# Fitting a minibinder to a surface-adhesin protein E-like domain

How can a small helical protein satisfy a surface where greasy side chains lie among charges of both signs? Covering the nonpolar groups is rewarding, but any charge shielded from water along the way needs a partner. That is the problem posed by the strands and loops at this site on a surface-adhesin protein E-like domain-containing protein from unclassified Betaproteobacteria.

Target sequence: MKLIYFCCLLVFYSKAFAEWRQITKDDEKIYFVESNFIVPHLNDRRMAKELHELRNISEDGVTSLRIRSEFNCKMKETRILAMDKVAGEMGVGKIISFQEEPSEWESINNDKSRNEVLNFVCSK

Starting binder, 66 residues: SIILYILWQISMEIEKLKRYVKNNPKDKKIDDILYEILDRLESIVEVLHQIVKKIDDEIEKIFGGN

Computed backbone of the complex, before any changes:
Amino acid sequence: MKLIYFCCLLVFYSKAFAEWRQITKDDEKIYFVESNFIVPHLNDRRMAKELHELRNISEDGVTSLRIRSEFNCKMKETRILAMDKVAGEMGVGKIISFQEEPSEWESINNDKSRNEVLNFVCSK
Amino acid sequence: SIILYILWQISMEIEKLKRYVKNNPKDKKIDDILYEILDRLESIVEVLHQIVKKIDDEIEKIFGGN
Repeated sequence: MKLIYFCCLLVFYSKAFAEWRQITKDDEKIYFVESNFIVPHLNDRRMAKELHELRNISEDGVTSLRIRSEFNCKMKETRILAMDKVAGEMGVGKIISFQEEPSEWESINNDKSRNEVLNFVCSK
Repeated sequence: SIILYILWQISMEIEKLKRYVKNNPKDKKIDDILYEILDRLESIVEVLHQIVKKIDDEIEKIFGGN
């Protein structure tokens, strides 16, 4: 009986899942993070999924970016672990192109929007 | 939590498989089925991650102040 209640709770909560939380926006894009899927990693690092909603569709037809990022909370650096360039809004639709190789670590000291994203991810 | 890290890695591997299916089309019917299966698996992994995260948070509340 108690297992049935637990399974019902799991099903009830099964759609509380990919929740894109808007962190900030600038003239070029709106920045989102999947707040329920932030994973701590060694050396004060965190992995998270980002979504960038482009205000203007690119020449290639890209409307949004789905990004898996790693954040170094101590050094205030970030890198891309993987990225999908997507034709639809909010990461929905055809993958136009993608990157699966991690980028180099990048300092974000002079990027206000990316610092706000890092601060949110690192506060978790 | 090592479980959360493992679930993150599984989620990334599922995404790689979804990209492979889209980038190497063979038969539209089969490709669509495979993509849908992978998409559902990815959703399941994300739900499991949320469940494990909630359990970890409850454990930390009980034993917090480490």

Every structure and every change in binding described here is predicted, and none is measured. Each trial edits the running best, which at first is the starting binder, and is compared with it.

## Trial 1

Problem: On the binder's first helix, M12 rests against target R68, while R19 forms salt bridges with target D84 and E100 and touches F98. What do M12->F and R19->F do?

Solution: The pair is strongly disfavored by the calculation and is dropped. No reliable bound arrangement emerges. Phenylalanine cannot replace arginine's salt bridges, a plausible cost, though either edit could be responsible.

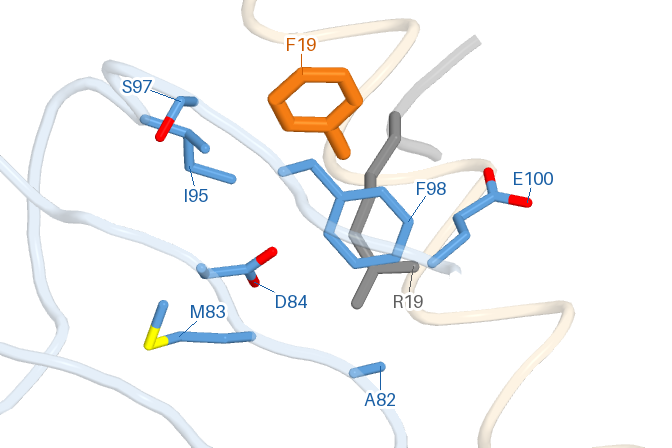
R19->F near target D84, F98 and E100, with the old side chain gray, the new one orange and target residues blue. Only one of the repeated predictions is pictured each time, with dashes for its possible hydrogen bonds; the description keeps to bonds found in a majority of the models.

## Trial 2

Problem: In the first helix, binder L4 grazes target V39, and binder E15 pairs with target R68 near the like-charged D84. How do L4->Y and E15->L fare?

Solution: The calculation disfavors them, and they are not kept. The binder's placement becomes uncertain. Leucine may be ill suited to a spot between charges, but the bulkier tyrosine could also contribute.

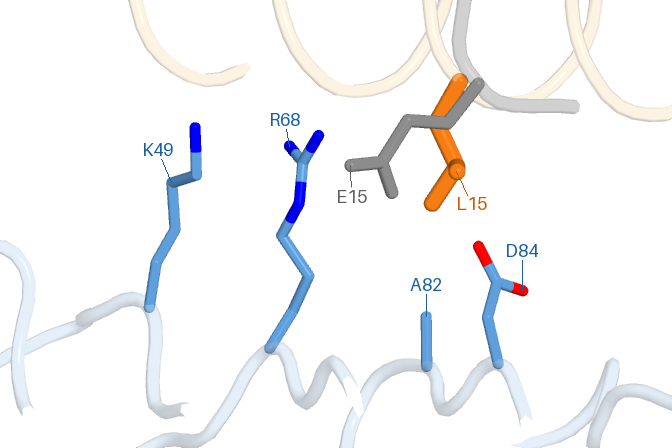
E15->L beside target K49, R68 and D84.

## Trial 3

Problem: Binder Y5 lies against target H41 and M47, while I51, on the binder's second helix, only brushes target L10. What follows from Y5->F and I51->Y?

Solution: The calculation has no real preference, so the running best stands. Binder F5 keeps both contacts, suggesting that they depend on the ring more than the hydroxyl. Y51 finds no lasting partner on the target.

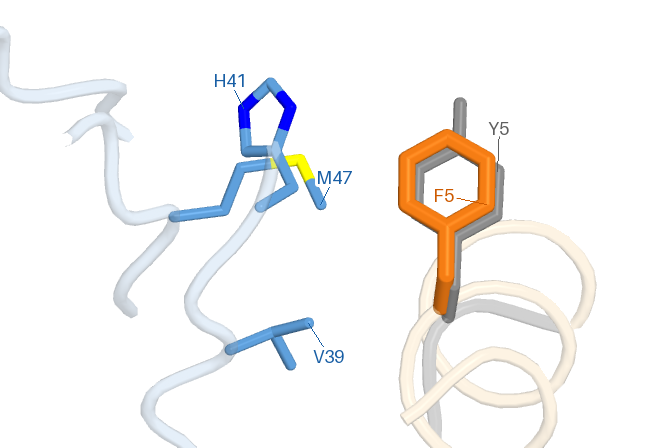
Y5->F with target V39, H41 and M47.

## Trial 4

Problem: Binder E15 bridges to target R68. Second-helix E46 bridges to target K49, touches F37 and sits near the acidic E34. What comes of E15->M with E46->D?

Solution: This combination is heavily disfavored and discarded. The model cannot place the binder with confidence. Removing one acid and shortening another may compromise both salt bridges.

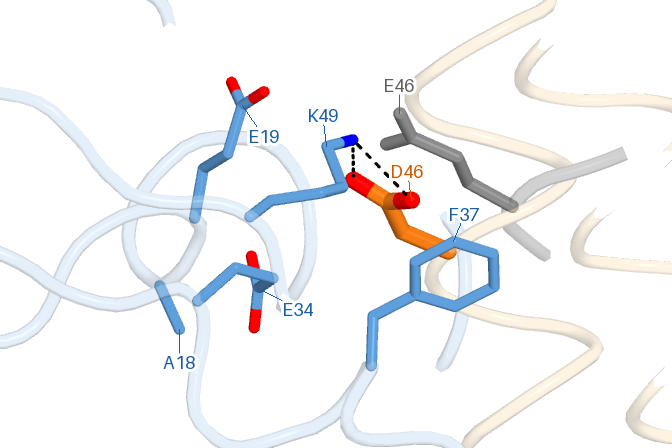
E46->D near target E34, F37 and K49.

## Trial 5

Problem: Binder K22, late in the first helix, has no steady target contact, and second-helix H49 touches target F37 and V39. What happens with K22->E and H49->Y?

Solution: The calculation favors the pair, which enters the running best. Binder E22 meets target K94 and I95, hydrogen bonding to the I95 backbone. Binder Y49 covers target N36, F37 and V39 and hydrogen bonds to the I38 backbone. Elsewhere, binder W8 gains target L81, while binder N23 loosens from target F98. A wider grip at both ends of the site may explain the gain.

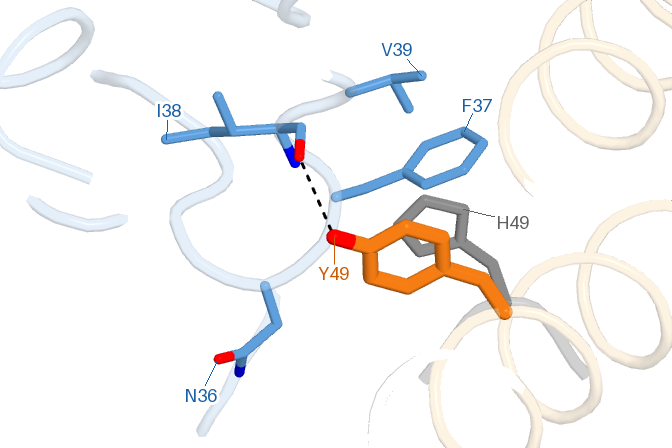
H49->Y against target N36, F37, I38 and V39.

## Trial 6

Problem: First-helix W8 nestles among target F37, V39, M47, A48, K49, R68 and L81, and binder R19 pairs with target D84 and E100. What is the effect of W8->M and R19->K?

Solution: They are disfavored by a wide margin and left behind. With no dependable complex to inspect, the reason is conjecture: methionine lacks tryptophan's broad face, and lysine offers fewer hydrogen-bonding directions than arginine.

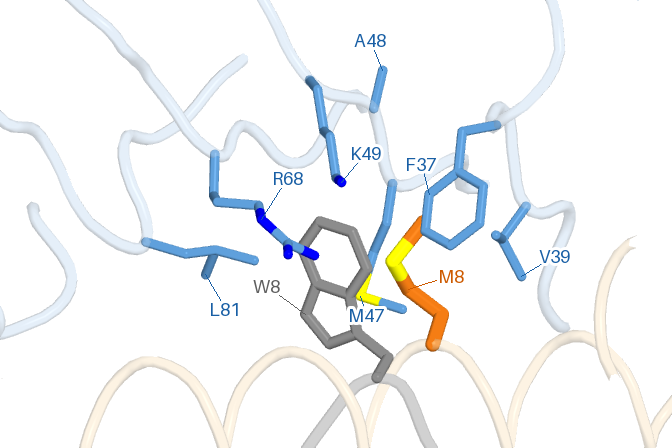
W8->M among target F37, V39, M47, R68 and L81.

## Trial 7

Problem: Binder W8 occupies the pocket around target F37 and M47, and binder E22 touches target K94 and I95. How does W8->M fare alongside E22->F?

Solution: The calculation strongly disfavors the design, and neither edit stays. Its docking is again unresolved. Two large setbacks sharing W8->M suggest an underfilled pocket, although neither tests that edit alone.

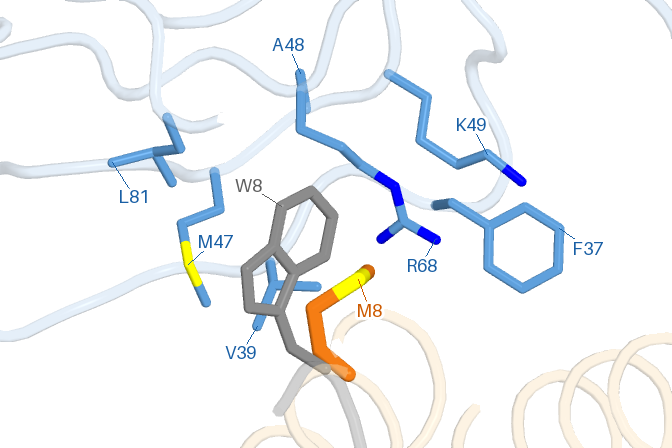
W8->M with target F37, M47, A48, K49 and R68.

## Trial 8

Problem: Binder R19 pairs with target D84 and E100, and binder E46 with target K49, close to target E34. Where do R19->F and E46->Q lead?

Solution: The result is strongly disfavored, leaving the running best unchanged. No trustworthy binding geometry is found. Both edits remove a charge, and the forfeited salt bridges probably outweigh any relief of repulsion near target E34.

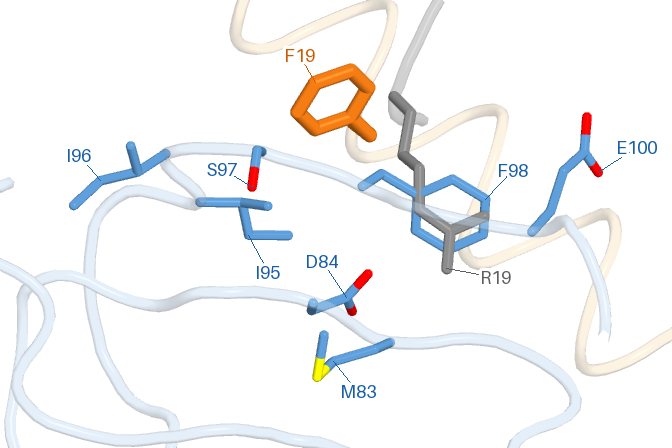
R19->F beside target D84, I95, F98 and E100.

## Trial 9

Problem: Binder E46 lies near target E34 and K49, while binder Y49 covers target N36, F37 and V39 and bonds to the I38 backbone. What about E46->K with Y49->S?

Solution: These edits are disfavored by the calculation and set aside. Binder K46 switches to a salt bridge with target E34, but little S49 retains only target F37. The new ion pair apparently fails to repay the lost ring contacts and the lost bridges from binder E42 and E46 to target K49.

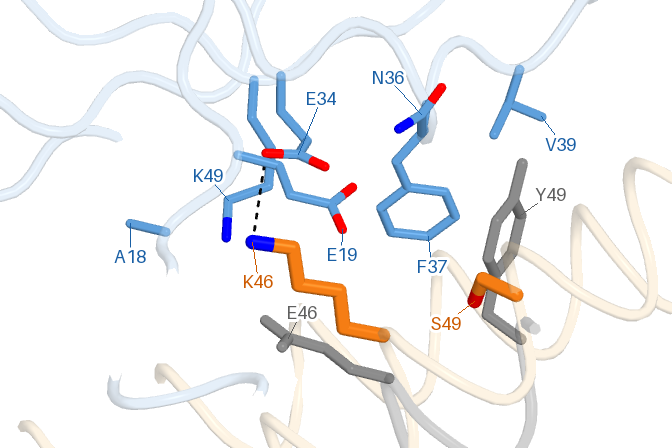
E46->K and Y49->S near target E34, F37, V39 and K49.

## Trial 10

Problem: Binder E15 pairs with target R68 close to D84, and its neighbor K16 just reaches target E100. What do E15->R and K16->Y bring?

Solution: The design is neither favored nor disfavored, and is not adopted. Binder R15 bridges to target D84 and E100, touches A82 and hydrogen bonds to the M83 backbone, while binder Y16 stays peripheral. Binder R19, however, loses target E100, so the arginines may simply be competing for one acid.

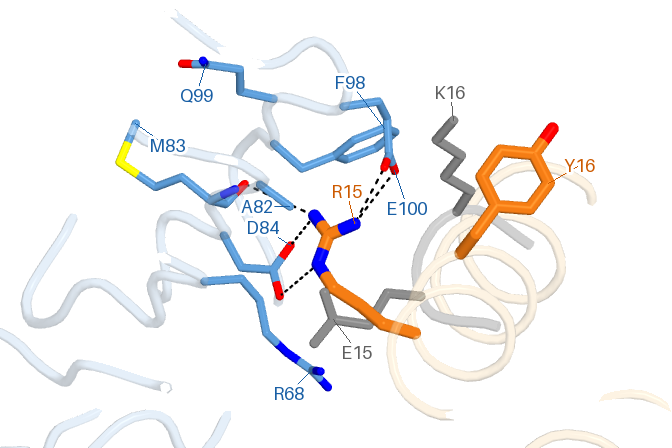
E15->R and K16->Y with target R68, A82, D84 and E100.

## Trial 11

Problem: Binder M12 leans on target R68, and binder Y49 combines ring packing with a hydrogen bond to the target I38 backbone. How do M12->K and Y49->F compare?

Solution: Predicted binding is about level, so the running best is retained. Binder K12 still lies along target R68, and binder F49 touches target N36 through V39. Ring packing seems able to sustain this position without the hydrogen bond.

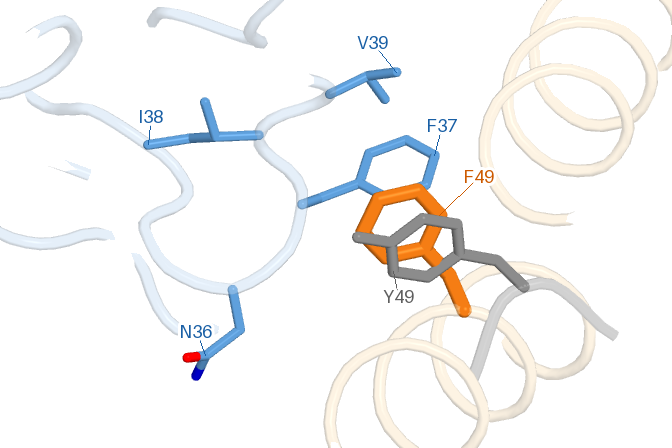
Y49->F over target N36, F37, I38 and V39.

## Trial 12

Problem: First-helix N23 skims target F98, and D27, in the binder's loop, has no regular target contact. What results from N23->V and D27->N?

Solution: The pair is favored by the calculation, and both edits carry forward. Binder V23 settles against target F98, while binder N27 remains unengaged. A nonpolar side chain meeting an aromatic ring is the visible explanation, though an indirect effect of the loop edit cannot be excluded.

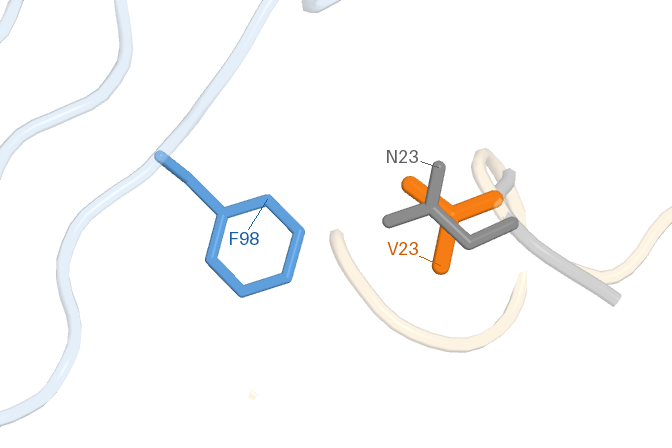
N23->V next to target F98.

## Trial 13

Problem: Binder Y5 touches target H41 and M47, and binder E15 pairs with target R68. What happens under Y5->L and E15->R?

Solution: The calculation disfavors this version, which is dropped. Binder L5 keeps target H41 but loses M47. Binder R15 bridges to target D84 and E100, and binder E22 loses its bond to the target backbone. Since E15->R also appears in the level result of trial 10, the missing ring is the likelier cost.

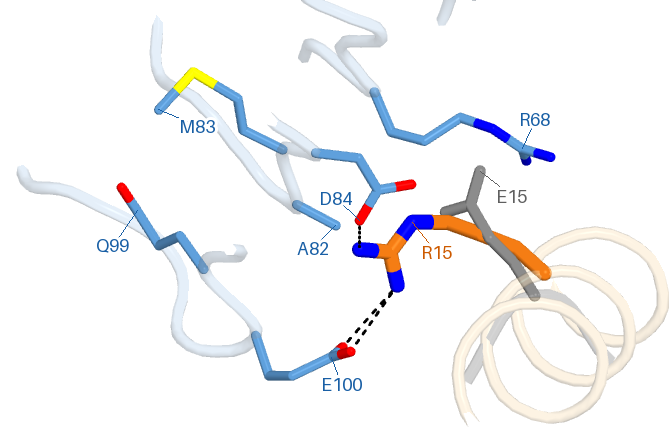
E15->R among target R68, A82, D84 and E100.

## Trial 14

Problem: Binder E15 and second-helix E42 both form salt bridges with target R68, and E42 also reaches target K49. How do E15->Q and E42->D turn out?

Solution: Together they are disfavored, and neither is kept. Binder Q15 hydrogen bonds to target D84, but binder D42 makes no consistent contact, presumably because it is too short. Depriving target R68 of both acidic partners is the likely penalty.

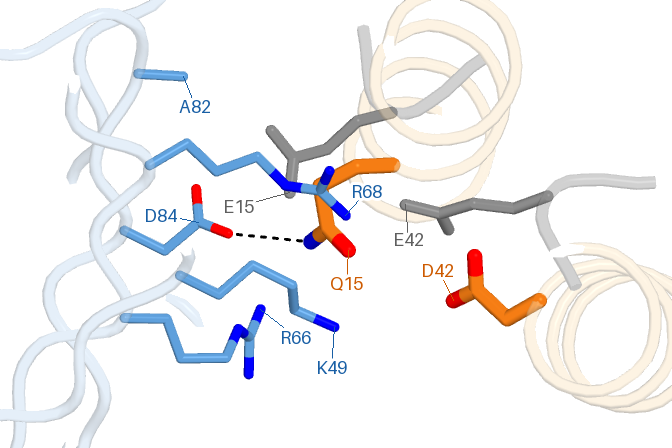
E15->Q and E42->D near target K49, R68 and D84.

## Trial 15

Problem: Binder R19 bridges to target D84 and E100 while lying against I95 and F98. Binder E22 contacts target K94 and I95. What do R19->K and E22->Y produce?

Solution: The calculation sharply disfavors them, and the running best holds. Binder K19 keeps both salt bridges and loses only target I95, while binder Y22 reproduces the glutamate's contacts. Such small differences do not explain so large a drop.

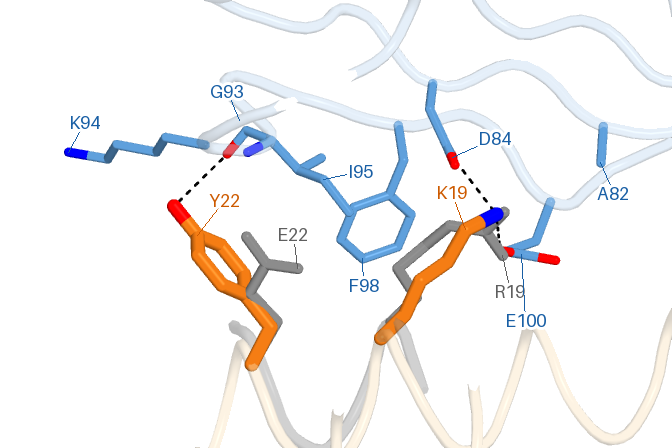
R19->K and E22->Y with target D84, K94, I95, F98 and E100.

## Trial 16

Problem: Binder L4 makes glancing contact with target V39 and P40, and binder E15 pairs with target R68 near D84. What is the verdict on L4->R and E15->D?

Solution: Favored by the calculation, this design becomes the running best. Binder R4 rests on target P40, and binder D15 keeps the bridge to target R68, still near D84. Binder E22 trades its backbone bond for a salt bridge with target R66, binder Q50 bonds to the target N36 backbone, and binder S11 loses a backbone bond to target R68. The benefit may come from a small resettling of the interface, attributable to neither edit alone.

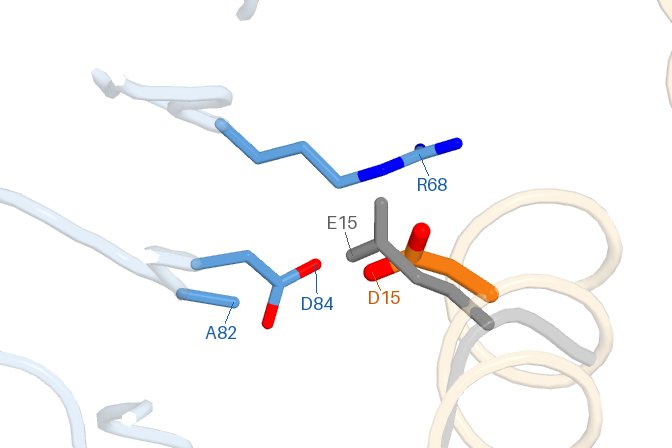
E15->D beside target R68, A82 and D84.

## Trial 17

Problem: Binder V23 touches target I95 and F98. Binder Y49 sits on target F37 and V39 and bonds to the I38 backbone. What follows from V23->I and Y49->W?

Solution: The larger pair is disfavored and goes no further. Binder I23 keeps the same partners, while binder W49 touches target F37, I38 and V39 without the hydrogen bond. Phenylalanine also lacks that bond in trial 11, at no evident cost, so awkward bulk at either position seems a likelier cause.

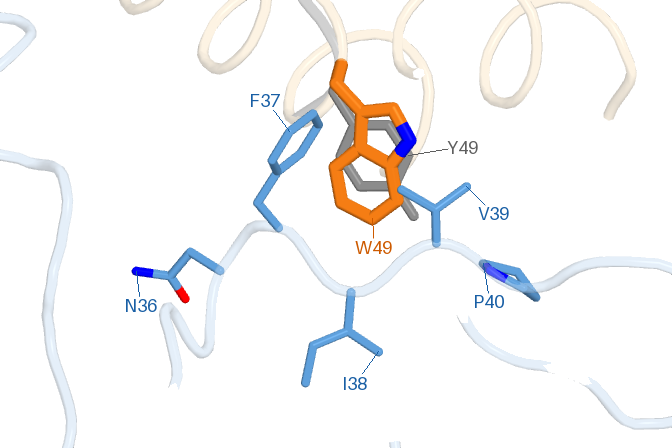
Y49->W against target F37, I38 and V39.

## Trial 18

Problem: First-helix L7 lightly brushes target F37, and binder E46 touches that ring while pairing with target K49. How do L7->N and E46->Y do?

Solution: The calculation disfavors the edits, so they are discarded. Binder N7 remains marginal, and binder Y46 meets target A16 in place of F37 and K49. The lost salt bridge probably matters, and asparagine may also make the helix less stable.

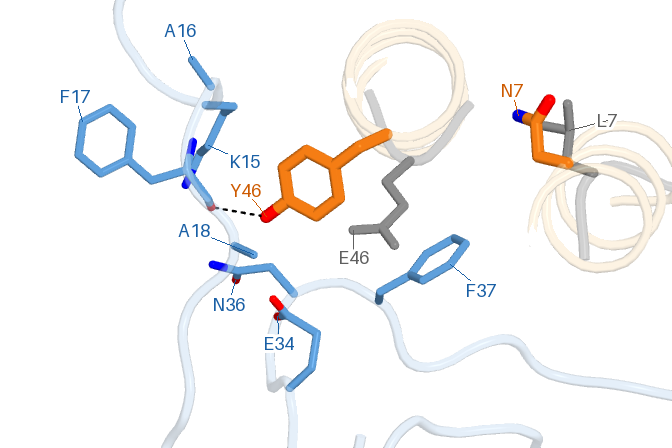
E46->Y and L7->N near target A16, E34 and F37.

## Trial 19

Problem: Binder W8 reaches across its pocket to target L81, and binder Y49 engages target F37, V39 and the I38 backbone. What comes of W8->F and Y49->P?

Solution: This pairing is strongly disfavored and is not taken up. Binder F8 keeps its pocket contacts except target L81, while binder P49 touches only target F37. Binder E22 also loses target R66. Thinner packing and proline's tendency to distort helices could both contribute.

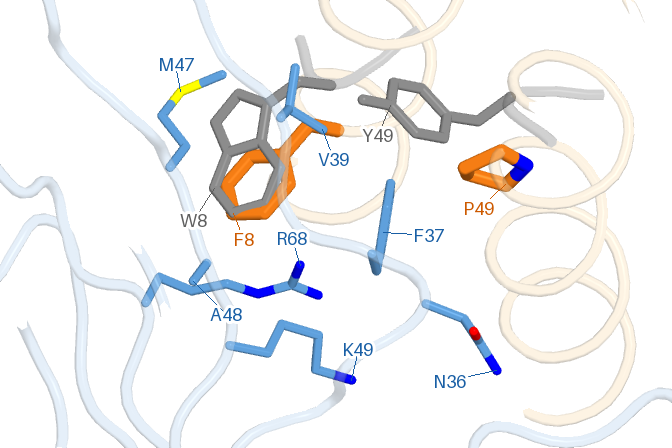
W8->F and Y49->P among target F37, V39, M47 and R68.

## What does this target want from a binder?

The overall best is the design from trial 16, carrying L4->R, E15->D, K22->E, N23->V, D27->N and H49->Y. The calculation favors it greatly over the start and predicts its interface with confidence.

Final sequence: SIIRYILWQISMEIDKLKRYVEVNPKNKKIDDILYEILDRLESIVEVLYQIVKKIDDEIEKIFGGN

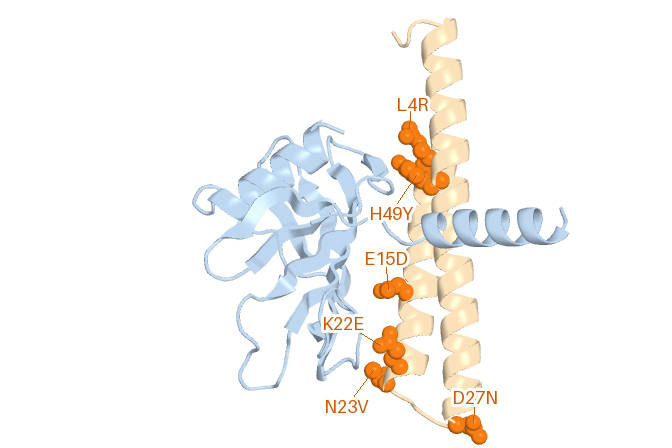
The whole final complex, with the target pale blue, the binder pale orange and side chains that differ from the start as orange spheres.

Because the edits come in pairs, preferences at single positions are inferences. The predictions favor aromatic binder residues over the target's F37, V39 and M47 region: tryptophan at 8, and tyrosine or phenylalanine at 5 and 49. A compact valine at binder position 23 suits target I95 and F98, and binder R4 adds contact with target P40.

Around this packing, they favor matched charges of suitable reach. Binder R19 serves target D84 and E100, binder D15 and E42 serve target R68, binder E42 and E46 serve target K49, and binder E22 serves target R66. Binder position 15, lying between opposite charges, can also accommodate arginine, with no evident gain.

On the binder, the predictions argue against shrinking W8, replacing R19 even with lysine, putting nonpolar residues at 15, and shortening or removing the acids at 42 and 46. They likewise discourage giving up the rings at 5 and 49, or enlarging 23 and 49 together.